Researcher: The target is the Thoeris protein ThsB, a TIR-like domain-containing protein from Actinomycetota. Its sequence, possibly a single domain, is: MPKRVFVSFDYDYDKSLKEFLIGQAKNPDSPFEVHDWSIKKASSDWKVKARARIRASDVVIVICGKHTNKAAGVAIELQIAQEEGIDYFLLNGYSGQTGKKPTAAKASDKLYKWTWPNLKTLVGGAR

The starting minibinder, 63 residues long, is: NSAADKRELARLIARYREVVRERGISPQRREGADDPIDEWSRGPPDVRNAIYTLRYIIKKFEQ

The predicted pose of the binder on its target:
Amino acid sequence: MPKRVFVSFDYDYDKSLKEFLIGQAKNPDSPFEVHDWSIKKASSDWKVKARARIRASDVVIVICGKHTNKAAGVAIELQIAQEEGIDYFLLNGYSGQTGKKPTAAKASDKLYKWTWPNLKTLVGGAR
Amino acid sequence: NSAADKRELARLIARYREVVRERGISPQRREGADDPIDEWSRGPPDVRNAIYTLRYIIKKFEQ
């Protein structure tokens, strides 16, 4: 069975990066499927919806763009994954630069290079 | 990775960059050559994954 993935990303700046990840997940050899149907943080119950969806996921992928350290929604989603005991990893949004980690990231959380072979091993649990 | 696949990937990368420019997609993605596509243009390990992904992305962004 493919791994169920929740994607956390900076809605204001990183929507295009999220679409790339969704596009990769649709490849026939993908070991994962993206659960995320995009939660609009304008809804008053968005945190409740995010928690339910994270609980239903095998892993949370956090896309780290230029402003992710200032994205409160990403910090909350990562905190939810930590509270619920859901596996997660941080994915660097850039090949030539280092993306910013969300404020909820632990000091031990590595920022991983975004390649298709690496994504497949990371989703499988390699750290 | 056949020569035809590599040629198709190059075409799709050029088309993707054109669509991004035409649609004014996020300044962050256009800042330098730092989106995932730039690594793929230097010879990704999985050319067919890149082709399939770009076809999806181009269609999505053209809408």
């Amino acid at each position: 069975m493919p791994k169920r993935v929740f994607v956390s990303f900076d809605y204001d700046y990183d929507k295009s990066l999220k679409e790339f990840l969704i596009g990769q997940a649709k490849n026939p050899d993908s070991p994962f499927e993206v659960h995320d149907w995009s939660i609009k943080k304008a809804s008053s119950d968005w945190k409740v919806k995010a928690r339910a969806r994270i609980r239903a996921s095998d892993v949370v992928i956090v896309i780290c763009g230029k402003h992710t350290n200032k994205a409160a929604g990403v910090a909350i989603e990562l905190q939810i994954a930590q509270e619920e005991g859901i596996d997660y990893f941080l994915l660097n949004g850039y090949s030539g630069q280092t993306g910013k980690k969300p404020t909820a990231a632990k000091a031990s959380d590595k920022l991983y290079k975004w390649t298709w072979p690496n994504l497949k091993t990371l989703v499988g649990g390699a750290r | 990775n056949s020569a035809a696949d590599k040629r198709e990937l190059a075409r799709l990368i050029a088309r993707y960059r054109e669509v991004v420019r035409e649609r004014g997609i996020s300044p962050q993605r256009r800042e330098g050559a730092d989106d995932p596509i730039d690594e793929w243009s230097r010879g990704p390990p999985d050319v067919r994954n890149a082709i399939y992904t770009l076809r999806y992305i181009i269609k999505k962004f053209e809408q």

Where do they meet?

Modeller: Mainly along a target helix carrying E19, F20, G23 and Q24. Binder helix 3 lies against it, while helix 2 brings P36 and W40 onto target F20. Binder loops reach target K66, Y94 and W116. Every structure and outcome here is a computed view of the interface, with no lab measurement behind it. Each mutant is built on and compared with the baseline, the best design so far.

Researcher: Binder I57, in helix 3, rests against target E19 and F20. Does I57K strengthen the predicted hold?

Modeller: No, predicted binding gets far weaker, and no reliable pose emerges. A charge probably sits poorly beside the F20 ring, even with acidic E19 nearby.

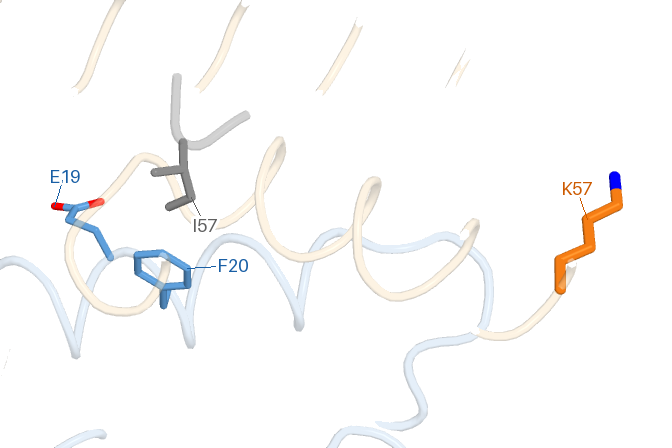
I57K is overlaid on the earlier pose, with the old side chain gray, the new one orange, and target E19 and F20 blue. Dashes in these pictures mark polar contacts in a single prediction; the discussion ignores those that don't recur across predictions.

Researcher: Tell me if I57R, at that same spot, compromises modelled binding.

Modeller: Yes, severely. The binder again cannot be placed with confidence, which suggests that long, charged side chains cannot replace isoleucine's nonpolar fit.

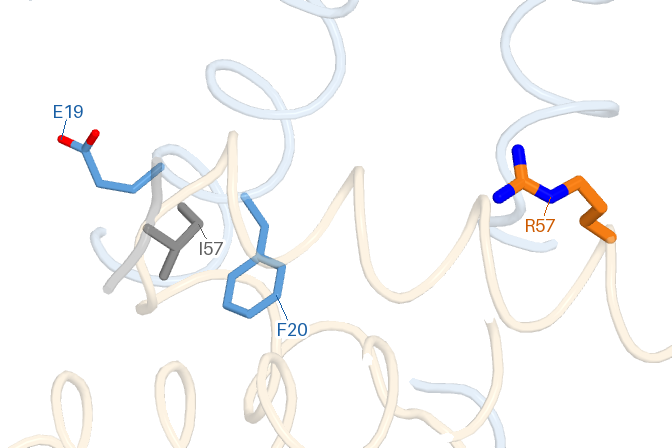
I57R is overlaid on the earlier pose beside target E19 and F20.

Researcher: Binder K60, also in helix 3, lies against target E19. Does the K60L mutant hold on as well as before?

Modeller: Yes, and it is predicted to hold better, so K60L joins the baseline. Leucine still meets E19. It may suit the glutamate's carbon stem and support the helix, outweighing the lost charge.

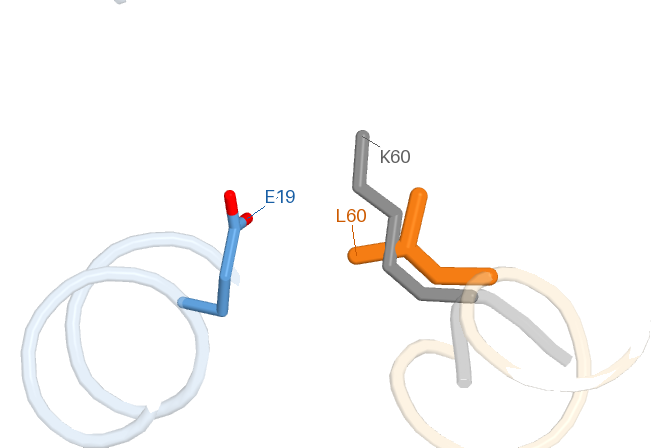
K60L is shown with target E19.

Researcher: In helix 3, binder T53 contacts target F20, G23 and Q24 and hydrogen-bonds to N27. Does T53V strengthen the hold?

Modeller: No, computed binding is far weaker, with no dependable pose. Valine is about the same size but lacks the hydroxyl, so that polar group probably matters.

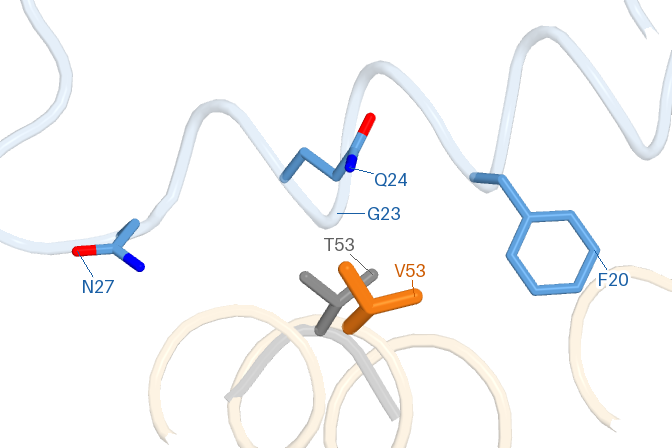
T53V is shown with target F20, G23, Q24 and N27.

Researcher: Binder I37, in helix 2, only grazes target F20. Tell me if I37Y compromises binding.

Modeller: Yes, the predicted loss is large, and the pose becomes uncertain. So faint a contact explains little, though the ring might disrupt the binder's own packing.

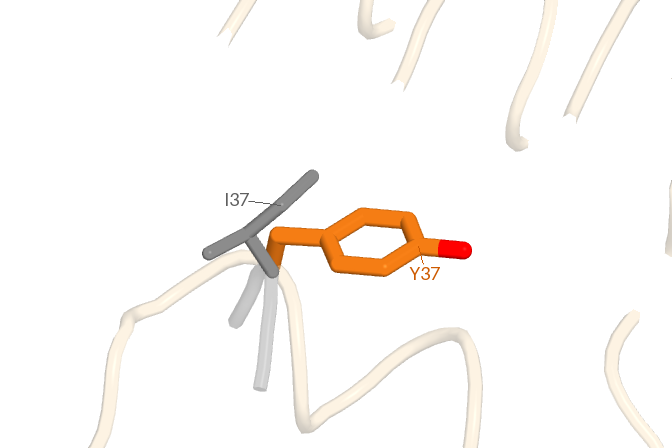
I37Y is shown with no target residue close enough to draw.

Researcher: Binder A33, in helix 2, has no consistent target contact. Does A33I hold on as well?

Modeller: Yes, and far better in the prediction, so it is carried forward. Isoleucine reaches target S16 and F20, and the pose shifts. Binder E31 gains a backbone hydrogen bond with target S16, a salt bridge to K66 and a hydrogen bond to Y94. Binder Y16 leaves target F20, and binder D34 leaves target K66 and Y94. The larger nonpolar side chain plausibly fills space that alanine leaves empty.

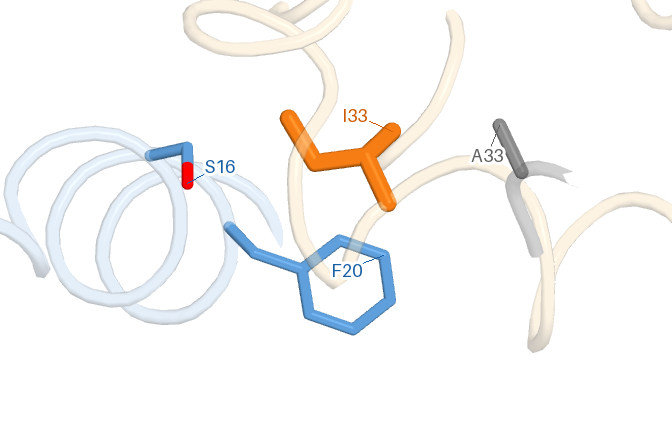
A33I is shown with target S16 and F20, the old binder overlaid on the new pose.

Researcher: Binder N49, in helix 3, touches target Q24 and W116, hydrogen-bonding to Q24's backbone and side chain. Does N49Y strengthen binding?

Modeller: No, it is expected to weaken. Tyrosine touches both residues but makes neither bond. Among other shifts, binder R48 gains a salt bridge to target D29, while binder E31 loses its hydrogen bonds. The ring may be too bulky here.

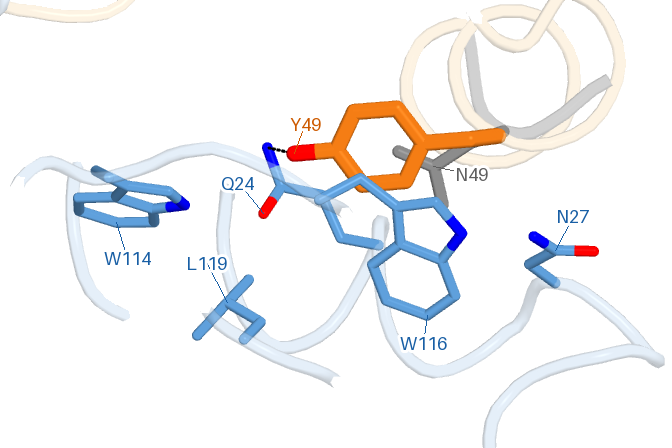
N49Y is shown with target Q24, N27, W114, W116 and L119.

Researcher: Tell me if N49F, replacing the same asparagine, compromises binding.

Modeller: Yes, modelled binding drops sharply. Phenylalanine meets target Q24, N27 and W116, but binder Y52 loses target K26, and binder Y56 loses its packing against target E19. A rigid ring seems to disturb how helix 3 sits.

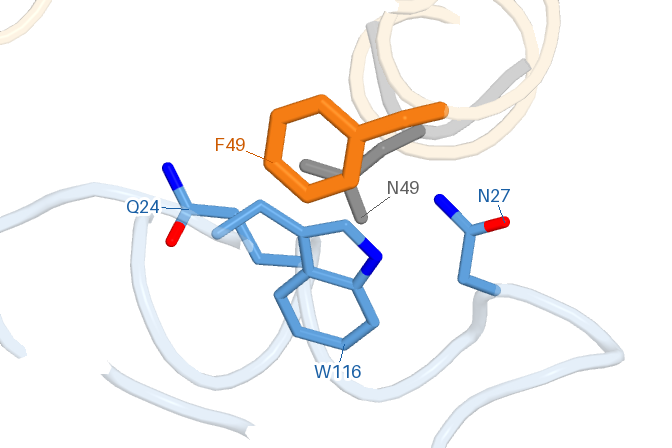
N49F is shown with target Q24, N27 and W116.

Researcher: Does N49Q hold on as well as the asparagine version?

Modeller: Yes, about as well by prediction, and the baseline keeps N49. Glutamine retains only target W116, so the bonds to target Q24 appear dispensable when the side chain stays slim and polar.

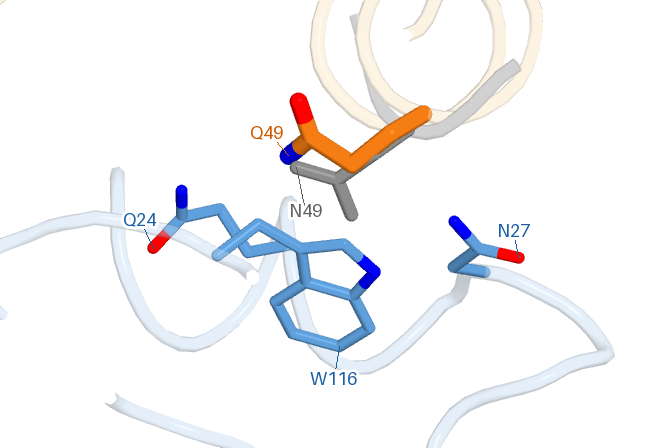
N49Q is shown with target Q24, N27 and W116.

Researcher: Binder I33 sits against target S16 and F20. Does I33F strengthen the hold?

Modeller: No, the predicted hold is much weaker. The ring keeps both contacts and adds target E19, but binder E31 comes away from target Y94. Shape probably counts for more than added contact.

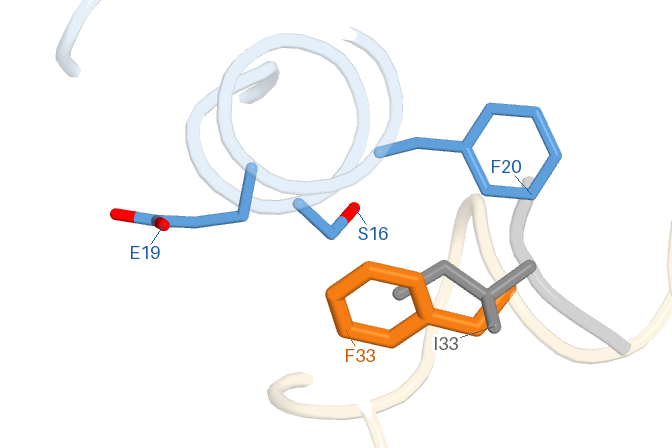
I33F is shown with target S16, E19 and F20.

Researcher: Binder loop residue R29 just brushes target S16. Tell me if R29S compromises binding.

Modeller: Yes, computed binding is weaker. Serine brushes S16 too, so the contacts do not explain the loss.

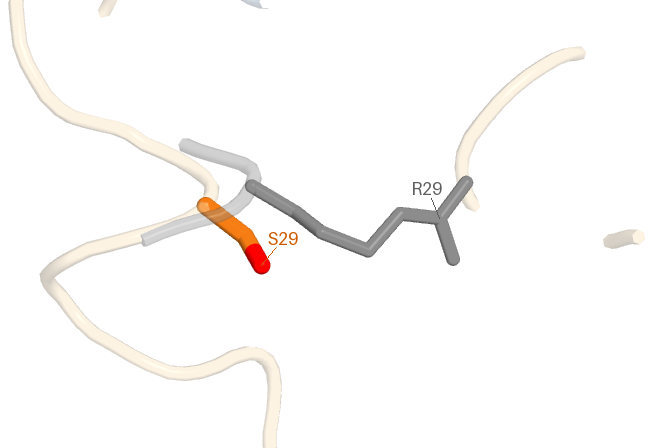
R29S is shown with no target residue near enough to draw.

Researcher: Does I33Y, replacing the isoleucine against target S16 and F20, hold on as well?

Modeller: No, it is predicted to hold far less well. Tyrosine meets target Y94 instead, and the pose shifts. Binder Y16, P36 and E39 gain contacts, but binder E31 loses target S16 and Y94. Aromatic rings appear to fit poorly where isoleucine sits.

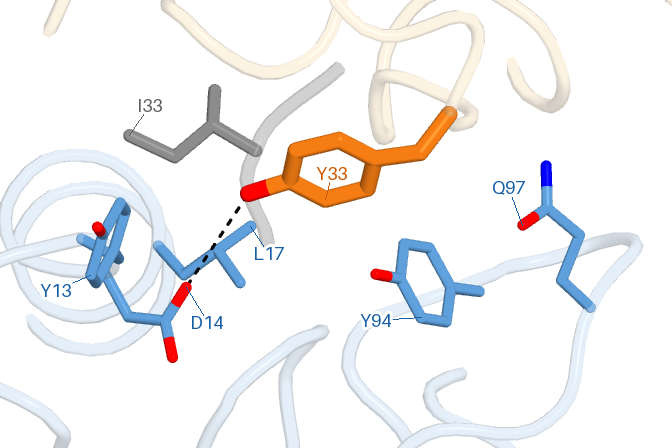
I33Y is shown with target Y13, D14, L17, Y94 and Q97, the old binder overlaid on the new pose.

Researcher: Binder loop residue D46 leans on target W116. Does D46V strengthen binding?

Modeller: No, modelled binding is far weaker. Valine still meets W116, so the contacts offer no explanation. Aspartate might stabilize the start of helix 3.

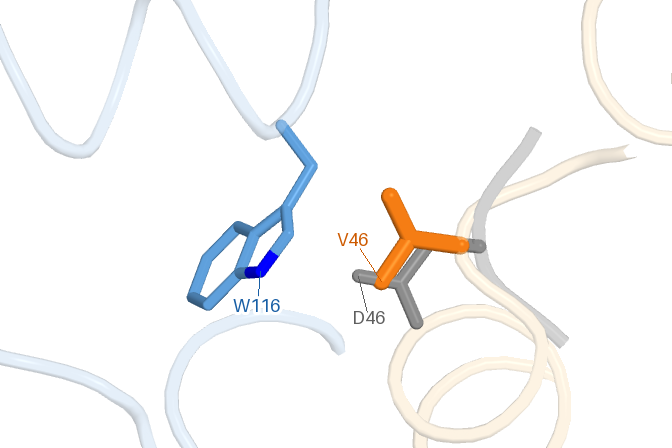
D46V is shown with target W116.

Researcher: Binder G32, in the loop before helix 2, lightly touches target L17 and Y94. Tell me if G32L compromises binding.

Modeller: Yes, heavily, according to the prediction. Leucine presses against both, while binder E31 loses target Y94. The loop may need glycine's small size or backbone freedom.

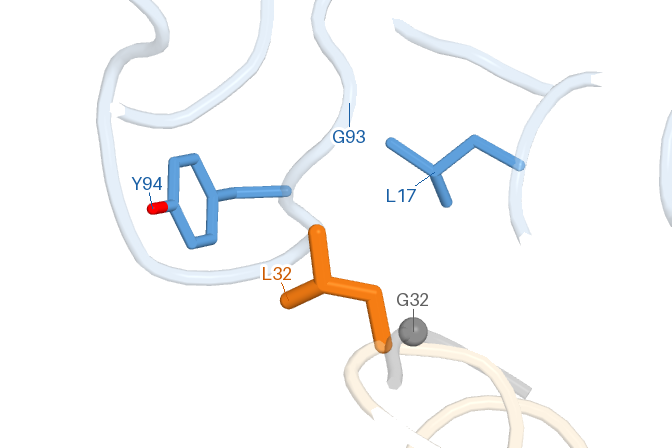
G32L is shown with target L17, G93 and Y94.

Researcher: Binder Y52, in helix 3, covers target K26, N27 and P28. Does Y52D hold on as well?

Modeller: No, the expected hold is much poorer. Aspartate hydrogen-bonds to target N27 but gives up K26 and P28, and the pose shifts. The new bond apparently cannot replace the ring's broad surface.

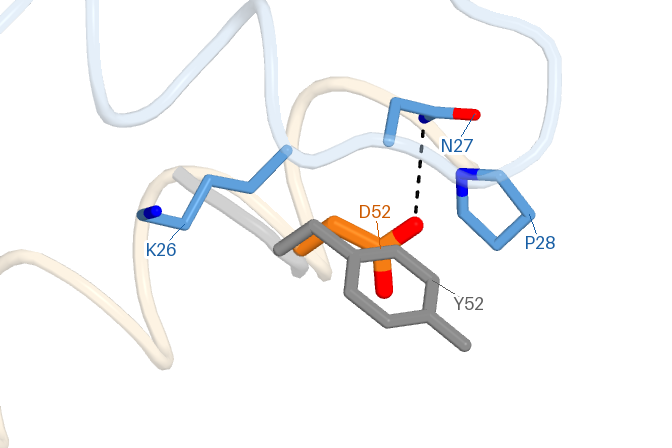
Y52D is shown with target K26, N27 and P28.

Researcher: In this baseline, binder I57 only skims target E19 and F20. Does I57V strengthen binding?

Modeller: No, predicted binding falls steeply. Valine skims F20 alone, and binder E31, Y52 and Y56 each lose an interaction. Together with the charged mutants, this suggests that seating helix 3 takes both isoleucine's size and its nonpolar character.

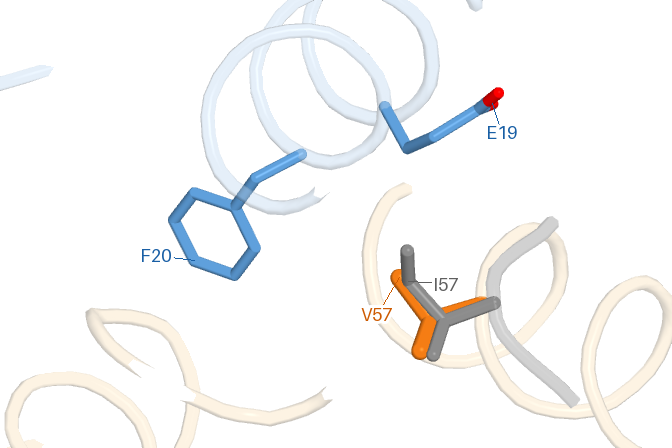
I57V is shown with target E19 and F20.

Researcher: Binder Y56, in helix 3, lies across target E19, I22, G23 and K26 and hydrogen-bonds to E19. Tell me if Y56K compromises binding.

Modeller: Yes, the computed loss is large, with no trustworthy pose. Lysine probably cannot cover the flat patch at target G23 as a ring does.

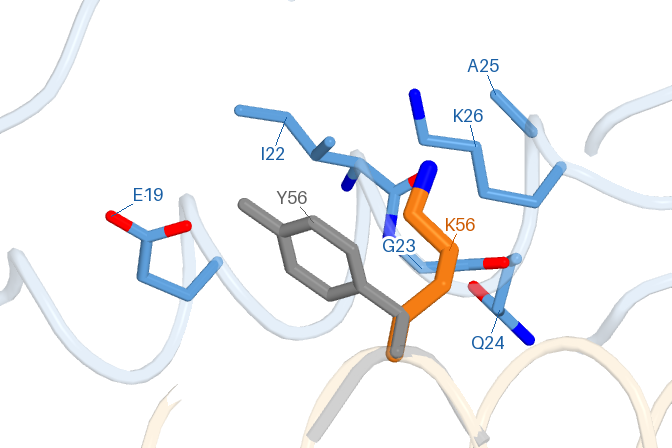
Y56K is overlaid on the earlier pose beside target E19, I22, G23, Q24, A25 and K26.

Researcher: Binder loop residue P44 makes no lasting target contact. Does P44A hold on as well?

Modeller: Yes, and better in the prediction, so it enters the baseline. Alanine makes no steady contact either, leaving the gain unexplained, though the loop may relax. Binder E31 loses its hydrogen bond to target Y94, so that bond seems inessential.

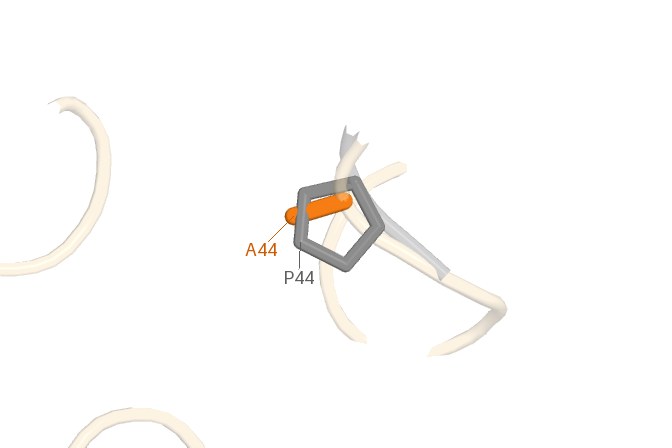
P44A is shown with no target residue within drawing range.

Researcher: Binder P36, in helix 2, rests on target F20. Does P36M strengthen the hold?

Modeller: No, the modelled hold is far weaker. Methionine keeps target F20 and adds G93 and W114. Nearby binder residues gain contacts too, but binder E31 loses its bond to target S16, and binder Y52 loses target K26. Compact, rigid proline may position this stretch better.

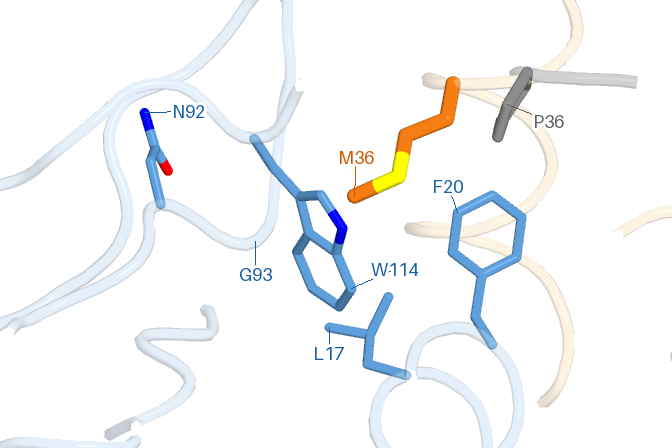
P36M is shown with target L17, F20, N92, G93 and W114.

Researcher: Which design is best overall?

Modeller: The one carrying A33I, P44A and K60L. Its interface is confidently modelled, and it is predicted to bind far better than the start: NSAADKRELARLIARYREVVRERGISPQRREGIDDPIDEWSRGAPDVRNAIYTLRYIIKLFEQ

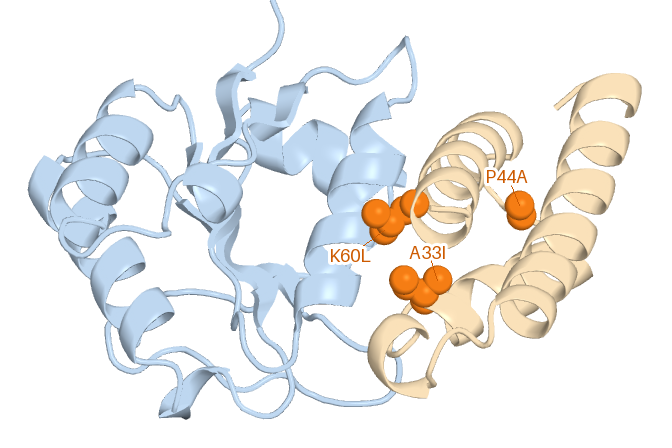
The final complex shows the target in pale blue and the binder in pale orange, with side chains that differ from the start as orange spheres.

Researcher: What does this target want from a binder?

Modeller: The predictions favor closely fitted nonpolar side chains around target F20, supplied by binder I33, P36 and W40, with binder I57 and L60 against target E19. They favor broad rings at binder Y52 and Y56, covering the target from E19 to P28, and a small hydroxyl-bearing residue at binder T53. At the edges, binder E31 meets target S16, K66 and Y94, while aspartate at binder 46 and an amide at 49 meet target W116.

Among binder positions with little contact, they prefer arginine at 29, glycine at 32, isoleucine at 37 and alanine at 44. They disfavor aromatic rings at binder 33, 37 and 49, positive charge or a shorter side chain at 57, valine at 46 or 53, and charged replacements for Y52 or Y56. Extra contact alone is a poor guide, since G32L, I33F and P36M all add some and are all predicted to bind far worse.